# Interface mutations in a minibinder against a Dialister four-helix bundle protein

The target is a four-helix bundle protein from Dialister.

Target sequence: MSNYKKLLVWQETLVLIDEVYDIAMVLPDYETFALSNQLRRAVVSIASNIAEGAGRGTLKDYIHFLYNAKGSAYEVETQLIICARRRFISEGAANHIIFHVKKVIWMLKKLIASLEDKMGEKPTAAREEVEQYGDMDDVDVFMPLSTQP

Starting binder sequence: SNKPNSEESPEELAERADKQGSGLFNNTELVMKSLASEGKLDTDDKEKITKTVMNSPLMKKIIKKLAKEMGEPGAEEMLTKEFKETTQDILAD

In silico complex, binder last:
Amino acid sequence: MSNYKKLLVWQETLVLIDEVYDIAMVLPDYETFALSNQLRRAVVSIASNIAEGAGRGTLKDYIHFLYNAKGSAYEVETQLIICARRRFISEGAANHIIFHVKKVIWMLKKLIASLEDKMGEKPTAAREEVEQYGDMDDVDVFMPLSTQP
Amino acid sequence: SNKPNSEESPEELAERADKQGSGLFNNTELVMKSLASEGKLDTDDKEKITKTVMNSPLMKKIIKKLAKEMGEPGAEEMLTKEFKETTQDILAD
């Protein structure tokens, strides 16, 4: 079974959830069942979809849930923009949290791209690029890309 | 070439890809913040920003350190390409 808690994108999303909940607490009371509720549901949905995808047994299902997580992240970004436009929070506070949302979106894009590349693998040349945002990290730099045939 | 063997599970692939992406983002962000604090990114020209980031001593040091840890031929060139693409992606948002 998957240990999705080791995923850095999941851990980063938990930080984002904390920040969003802090914002939700300062929204006007009339937004409790509107923007505040929507924002909290959307940001929790990011982490929930990452975890559910990791629990599936196939790359296809995993990728589908990661796309759902990315969609929820775009929803959060939009709702934070709305909060700033309504002056419920300062533009500085909104921009800070939006940067974190964009980081989560970027991490999801890279993760999706790697999984889609694996799913589209062909006997010879893997021509089906899933995302055009190639990447690498501190996986101790034993990266599959460096050992590419 | 033995890191992602033919039996790598979806979970193992995801963990490796997740770590790779996080480090590219975090190291690129570190370099960009350092350069911005020095006033070296005072332009809207994304191509010039990318060049400044990739030519910075800090970025070159990071790439050399990571390439040494990899120990593979061509690691420095590959990492240079990956960090350049990451910089471009961050700027495109």
């Amino acid at each position: 079974m998957s240990n999705y808690k080791k995923l850095l994108v999941w851990q980063e999303t938990l930080v984002l959830i904390d920040e969003v909940y802090d914002i939700a607490m300062v929204l006007p009371d009339y937004e409790t069942f509107a923007l505040s509720n929507q924002l909290r549901r959307a940001v929790v949905s990011i982490a929930s979809n990452i975890a559910e995808g990791a629990g599936r047994g196939t790359l296809k299902d995993y990728i589908h849930f990661l796309y759902n997580a990315k969609g929820s992240a775009y929803e959060v970004e939009t709702q934070l923009i709305i909060c700033a436009r309504r002056r419920f929070i300062s533009e500085g506070a909104a921009n800070h949290i939006i940067f974190h949302v964009k980081k989560v979106i970027w991490m999801l894009k890279k993760l999706i791209a790697s999984l889609e590349d694996k799913m589209g693998e062909k006997p010879t040349a893997a021509r089906e690029e899933v995302e055009q945002y190639g990447d690498m990290d501190d996986v101790d730099v034993f990266m599959p890309l460096s050992t590419q045939p | 070439s033995n890191k992602p063997n033919s039996e790598e599970s979806p979970e193992e692939l995801a963990e490796r890809a997740d770590k790779q992406g996080s480090g590219l983002f975090n190291n690129t962000e570190l370099v960009m913040k350092s350069l911005a604090s020095e006033g070296k990114l005072d332009t809207d020209d994304k191509e010039k920003i990318t060049k400044t980031v990739m030519n910075s001593p800090l970025m070159k040091k990071i790439i050399k350190k990571l390439a040494k840890e990899m120990g593979e031929p061509g690691a420095e060139e590959m990492l240079t390409k990956e960090f350049k693409e990451t910089t471009q992606d961050i700027l495109a948002d």

All structures and binding outcomes here are computed, not measured.

## The N-terminal loop and early helix 1

Step 1. Relative to the starting binder, Lys3 to Val with Ala17 to His makes the predicted interaction weaker. Loop residue 3 loses its contact with target Phe142, while His17, in helix 1, settles against target Ser114. The two effects cannot be separated, and neither mutation is kept.

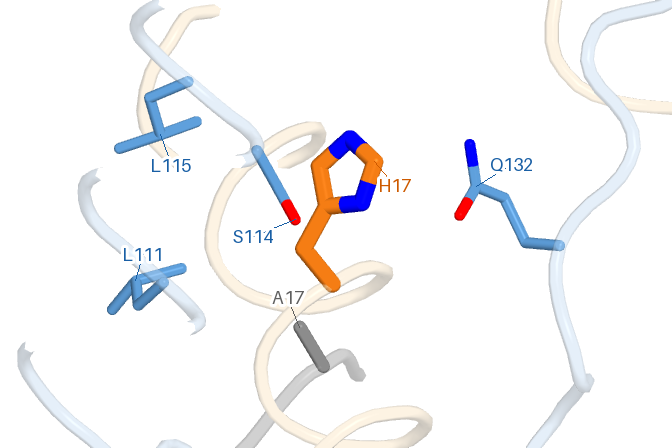
Ala17 to His near target Leu111, Ser114 and Leu115, with the old side chain gray, the new one orange and target residues blue. Only one of the repeated predictions is pictured each time, with dashes for its possible hydrogen bonds; the discussion ignores those that don't recur across predictions.

Step 2. If the binder takes on Ala17 to Val, its engagement with the target is expected to be enhanced. Alanine only grazes target Leu111 and Ser114, whereas valine packs against both and against target Lys110. A compact hydrophobic group plausibly fills spare room here. This variant becomes the running best.

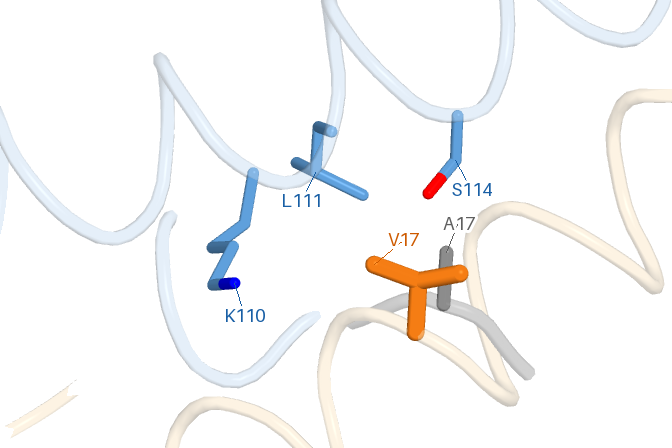
Ala17 to Val beside target Lys110, Leu111 and Ser114.

Step 3. For this binder, Ser22 to Leu is predicted to hinder binding severely. Serine rests against target Leu8, but the variant cannot be placed reliably on the target, so contacts offer no explanation. The mutation is set aside.

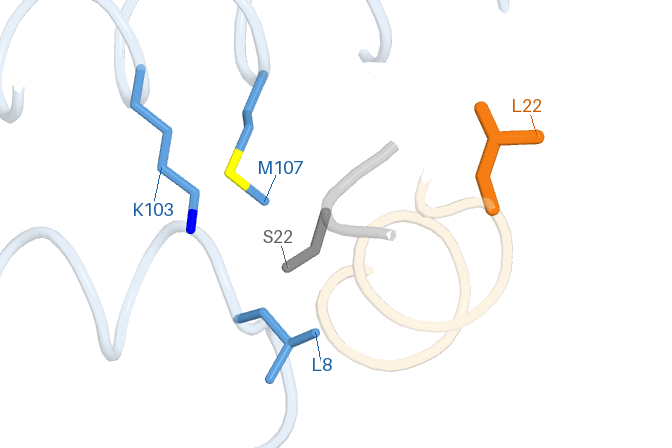
Ser22 to Leu, overlaid on the earlier pose, with target Leu8, Lys103 and Met107.

Step 4. Following Lys19 to Thr, the binder is predicted to bind more weakly. Both side chains merely brush target Leu8, leaving the loss unexplained by contacts, although β-branched threonine may suit this stretch of helix less well. Lys19 stays.

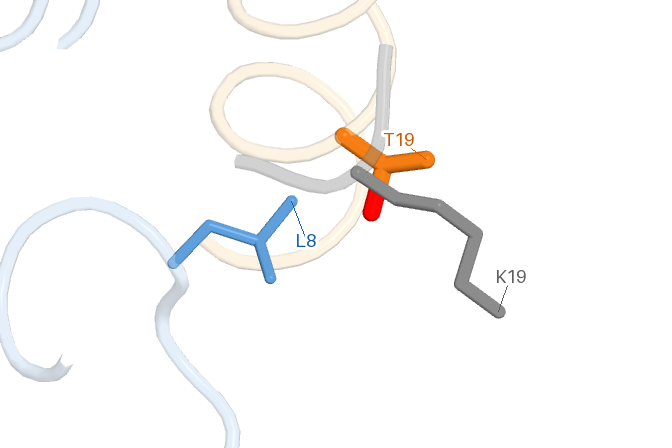
Lys19 to Thr next to target Leu8.

Step 5. Mutating Asp18 to Ser sharply lowers predicted affinity. Aspartate lies against target Leu7 and Leu8 and hydrogen-bonds to the backbone of target Leu8 and Val9. Serine keeps the hydrogen bonds but gives up the Leu8 packing and the negative charge, either of which could matter. Asp18 is retained.

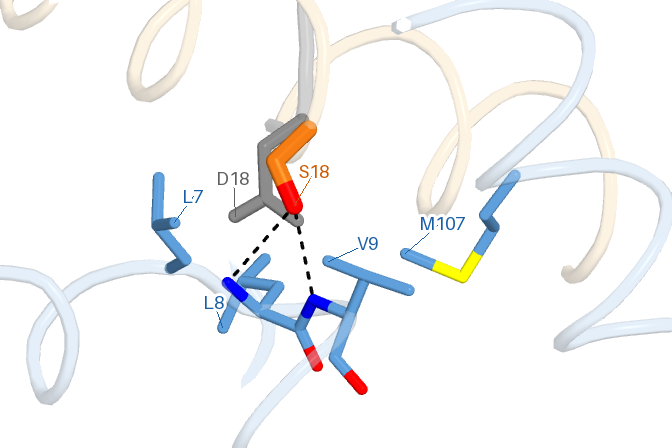
Asp18 to Ser near target Leu7, Leu8 and Val9, with the old binder overlaid on the new pose.

Step 6. Asp18 to Asn in the binder is expected to lower affinity greatly. Asparagine also keeps the backbone hydrogen bonds, while its packing moves from target Leu8 to Val9. Since it is close to aspartate in size, charge may be what counts: a carboxylate suits the exposed amides at the start of a target helix. Asp18 again stays.

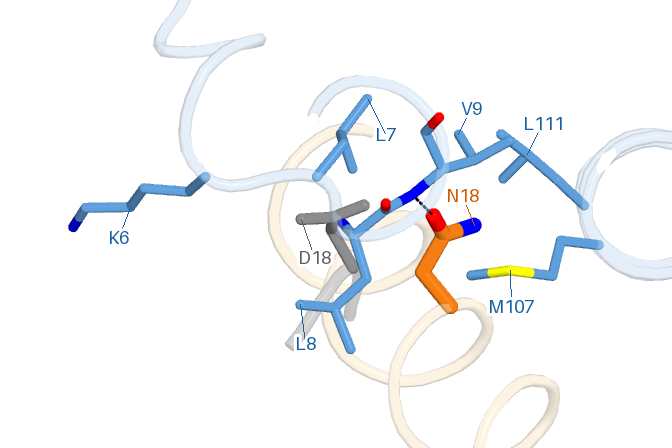
Asp18 to Asn among target Leu7, Leu8, Val9 and Met107.

## The middle of helix 1

Step 7. Relative to the running best, Gln20 to Phe with Ser22 to Leu makes the predicted interaction stronger. Leu22 reaches beyond target Leu8 to Glu12, Lys103 and Met107, and the backbone of binder Gly21 gains a hydrogen bond to target Trp106. Position 20 has no stable target contact before or after.

Because Leu22 alone fares badly in step 3, Phe20 appears to help indirectly, perhaps by steadying the binder's fold, though it is not tested alone. Both mutations join Val17 in the running best.

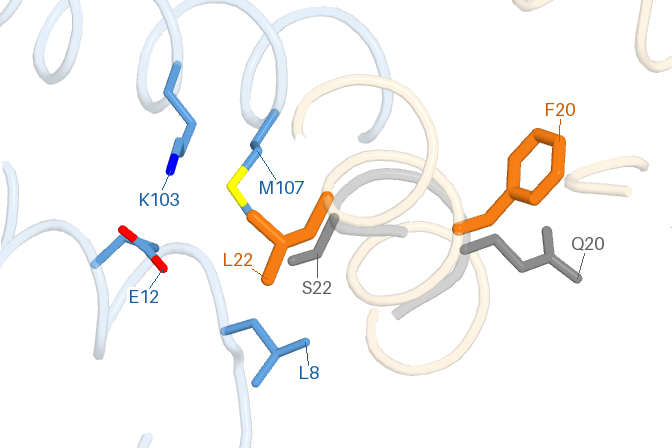
Gln20 to Phe and Ser22 to Leu, with target Leu8, Glu12, Lys103 and Met107.

Step 8. If the binder takes on Leu24 to Phe, its engagement is expected to be badly impaired. Leucine sits against target Trp106, which phenylalanine hardly reaches in the shifted pose. The rigid ring probably fits this space poorly, and Leu24 remains.

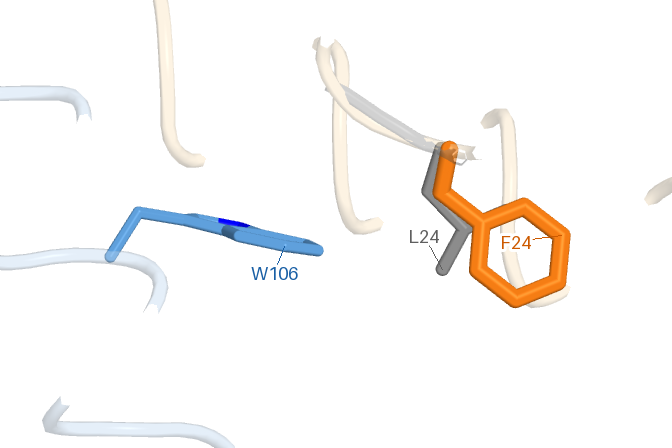
Leu24 to Phe beside target Trp106, with the old binder overlaid on the new pose.

Step 9. For this binder, Val17 to Asn is predicted to hinder binding greatly. Asparagine still meets target Ser114 but loses target Lys110 and Leu111. A polar amide seems a poor partner for leucine and the aliphatic stem of lysine, so Val17 is kept.

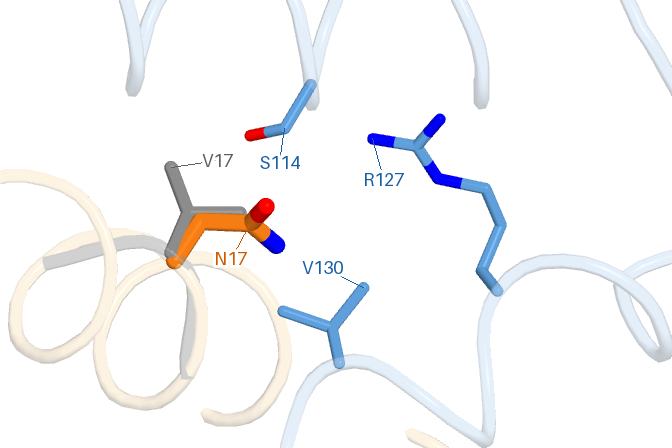
Val17 to Asn near target Ser114, Arg127 and Val130, with the old binder overlaid on the new pose.

Step 10. Following Glu29 to Met, modelled binding is weaker. Both residues contact target Phe99, so added hydrophobicity brings no evident benefit. Glutamate's charge may complement nearby target Lys103, although no salt bridge is seen. Glu29 stays.

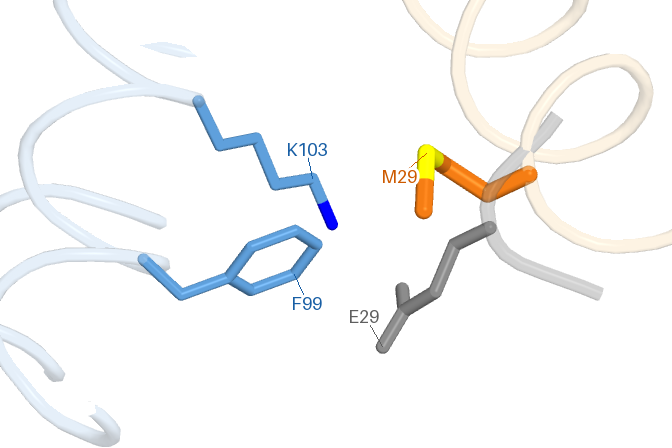
Glu29 to Met beside target Phe99 and Lys103.

Step 11. Mutating Phe25 to Asn together with Asp89 to Gly sharply lowers predicted affinity. Phe25 nestles among target Phe99, Lys102, Lys103 and Trp106, while Asp89, in helix 4, touches target Trp106 and forms a salt bridge with target Lys109. The variant has no reliable placement and is dropped. Lost aromatic packing, lost charge or a more flexible helix could each contribute.

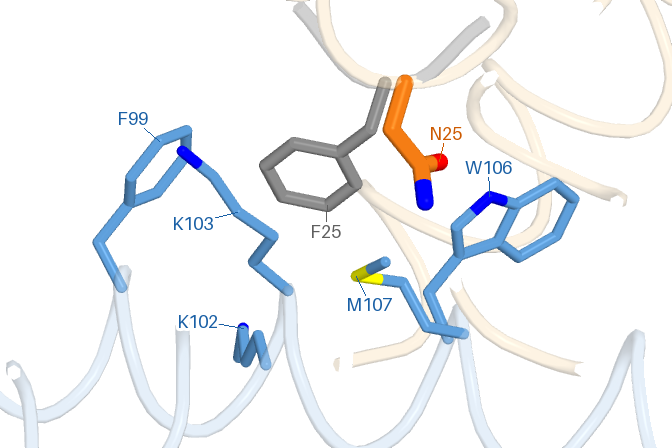
Phe25 to Asn, overlaid on the earlier pose, with target Phe99, Lys102, Lys103 and Trp106.

Step 12. Glu29 to Lys in the binder is expected to lower affinity greatly. Contact with target Phe99 persists. Reversing the charge costs more than removing it in step 10, which suggests repulsion from this lysine-rich target helix. The running best is unchanged.

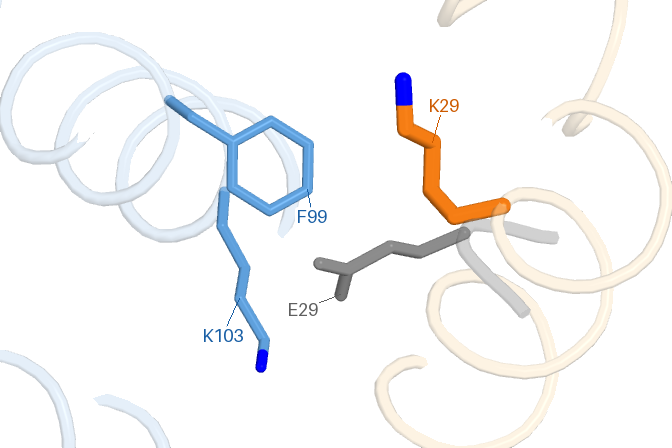
Glu29 to Lys beside target Phe99 and Lys103.

## Helix 4 and the N-terminal contacts

Step 13. Relative to the running best, Glu82 to Trp makes the predicted interaction much weaker. The salt bridge from this helix 4 position to target Lys110 disappears, and tryptophan only skims target Asp135. Binder Asp89 pairs with that lysine instead, apparently without compensating. Glu82 is retained.

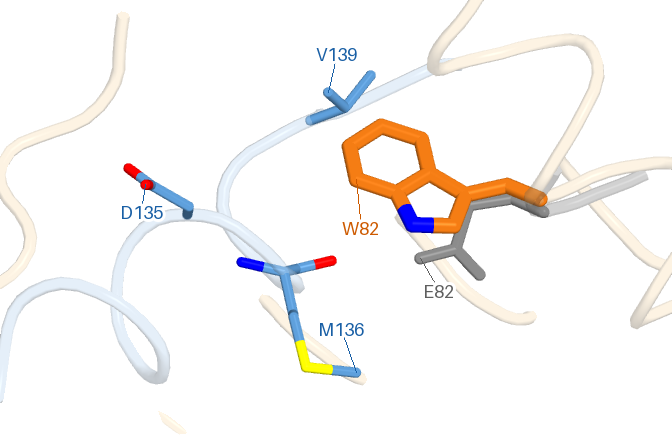
Glu82 to Trp near target Asp135, Met136 and Val139, with the old binder overlaid on the new pose.

Step 14. If the binder takes on Glu85 to Gln, its engagement is expected to be roughly preserved. Glutamate's salt bridge to target Lys110 is lost and glutamine finds no lasting partner, so this bridge seems dispensable. The mutation is not carried forward.

Binder Gly21, Leu22 and Phe25 also lose contacts with target Trp106, Lys103 and Lys102, respectively. The same losses accompany steps 8, 12 and 13, so they are unlikely to explain those declines by themselves.

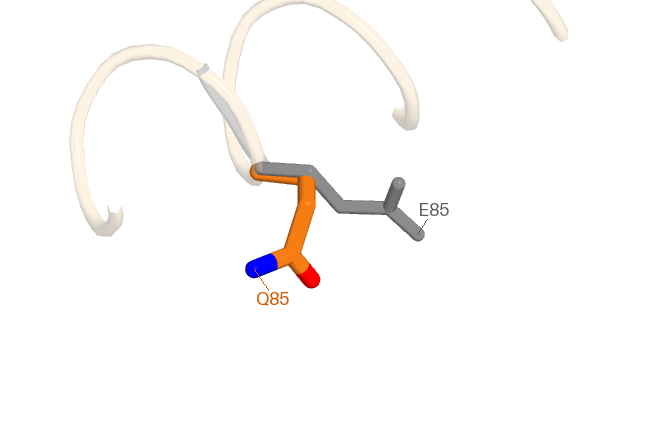
Glu85 to Gln, with the old binder overlaid on the new pose and no target residue near enough to draw.

Step 15. For this binder, Asp18 to Pro is predicted to hinder binding severely. No dependable arrangement of the complex emerges. Proline cannot reproduce aspartate's side-chain hydrogen bonding to the target backbone and may also distort helix 1. Asp18 remains.

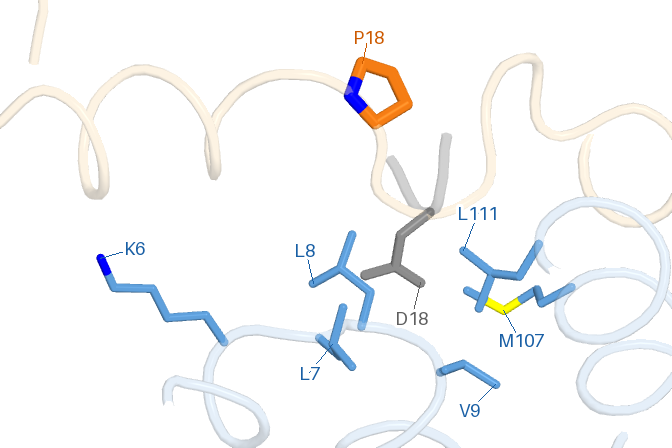
Asp18 to Pro, overlaid on the earlier pose, with target Leu7, Leu8 and Val9.

Step 16. Following Asp89 to His, the binder is predicted to bind more strongly. Histidine keeps the contact with target Trp106 and replaces the salt bridge to target Lys109 with a hydrogen bond. It also packs against target Ile105 and Lys109 and hydrogen-bonds to the backbone of target Lys102. A polar ring plausibly suits this mixed surface, and the variant becomes the running best.

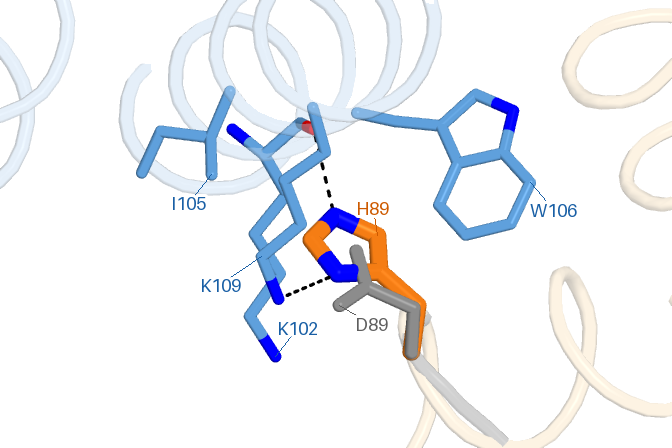
Asp89 to His among target Lys102, Ile105, Trp106 and Lys109, with the old binder overlaid on the new pose.

Step 17. Mutating Glu8 to Trp together with Thr86 to Val leaves predicted affinity about the same. Binder loop residue 8 hydrogen-bonds to target Lys118 through its own backbone with either side chain, and valine, similar in shape to threonine, still rests on target Trp106. Neither mutation is kept.

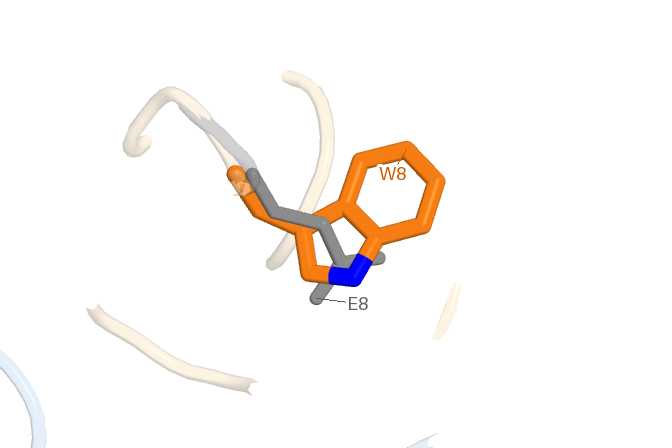
Glu8 to Trp, with the old binder overlaid on the new pose and no target residue near enough to draw.

## The whole interface

The best design overall comes from step 16 and carries Ala17 to Val, Gln20 to Phe, Ser22 to Leu and Asp89 to His. It is predicted to bind far better than the start, with a confidently modelled interface.

Final binder sequence: SNKPNSEESPEELAERVDKFGLGLFNNTELVMKSLASEGKLDTDDKEKITKTVMNSPLMKKIIKKLAKEMGEPGAEEMLTKEFKETTQHILAD

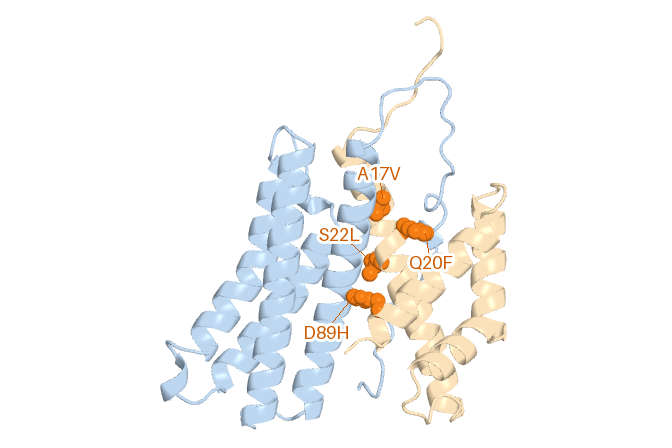
The final complex, with the target pale blue, the binder pale orange and side chains that differ from the start as orange spheres.

On binder helix 1, the predictions favor a compact hydrophobic residue at 17 against target Leu111, and aspartate at 18 for the backbone of target Leu8 and Val9. Leucine at 22 is favored when Phe20 accompanies it. Leucine suits position 24 beside target Trp106, and glutamate suits 29 beside target Phe99. Binder Phe25 appears central from its packing, though no step isolates it.

On helix 4, they favor glutamate at 82 opposite target Lys110, and histidine at 89 to combine packing with hydrogen bonds around target Trp106. Binder positions 8, 85 and 86 tolerate the mutations tried.

The predictions argue against replacing Asp18, even with its amide, and against asparagine at 17, threonine at 19, bulky rings at 24 or 82, and removing or, especially, reversing the negative charge at 29.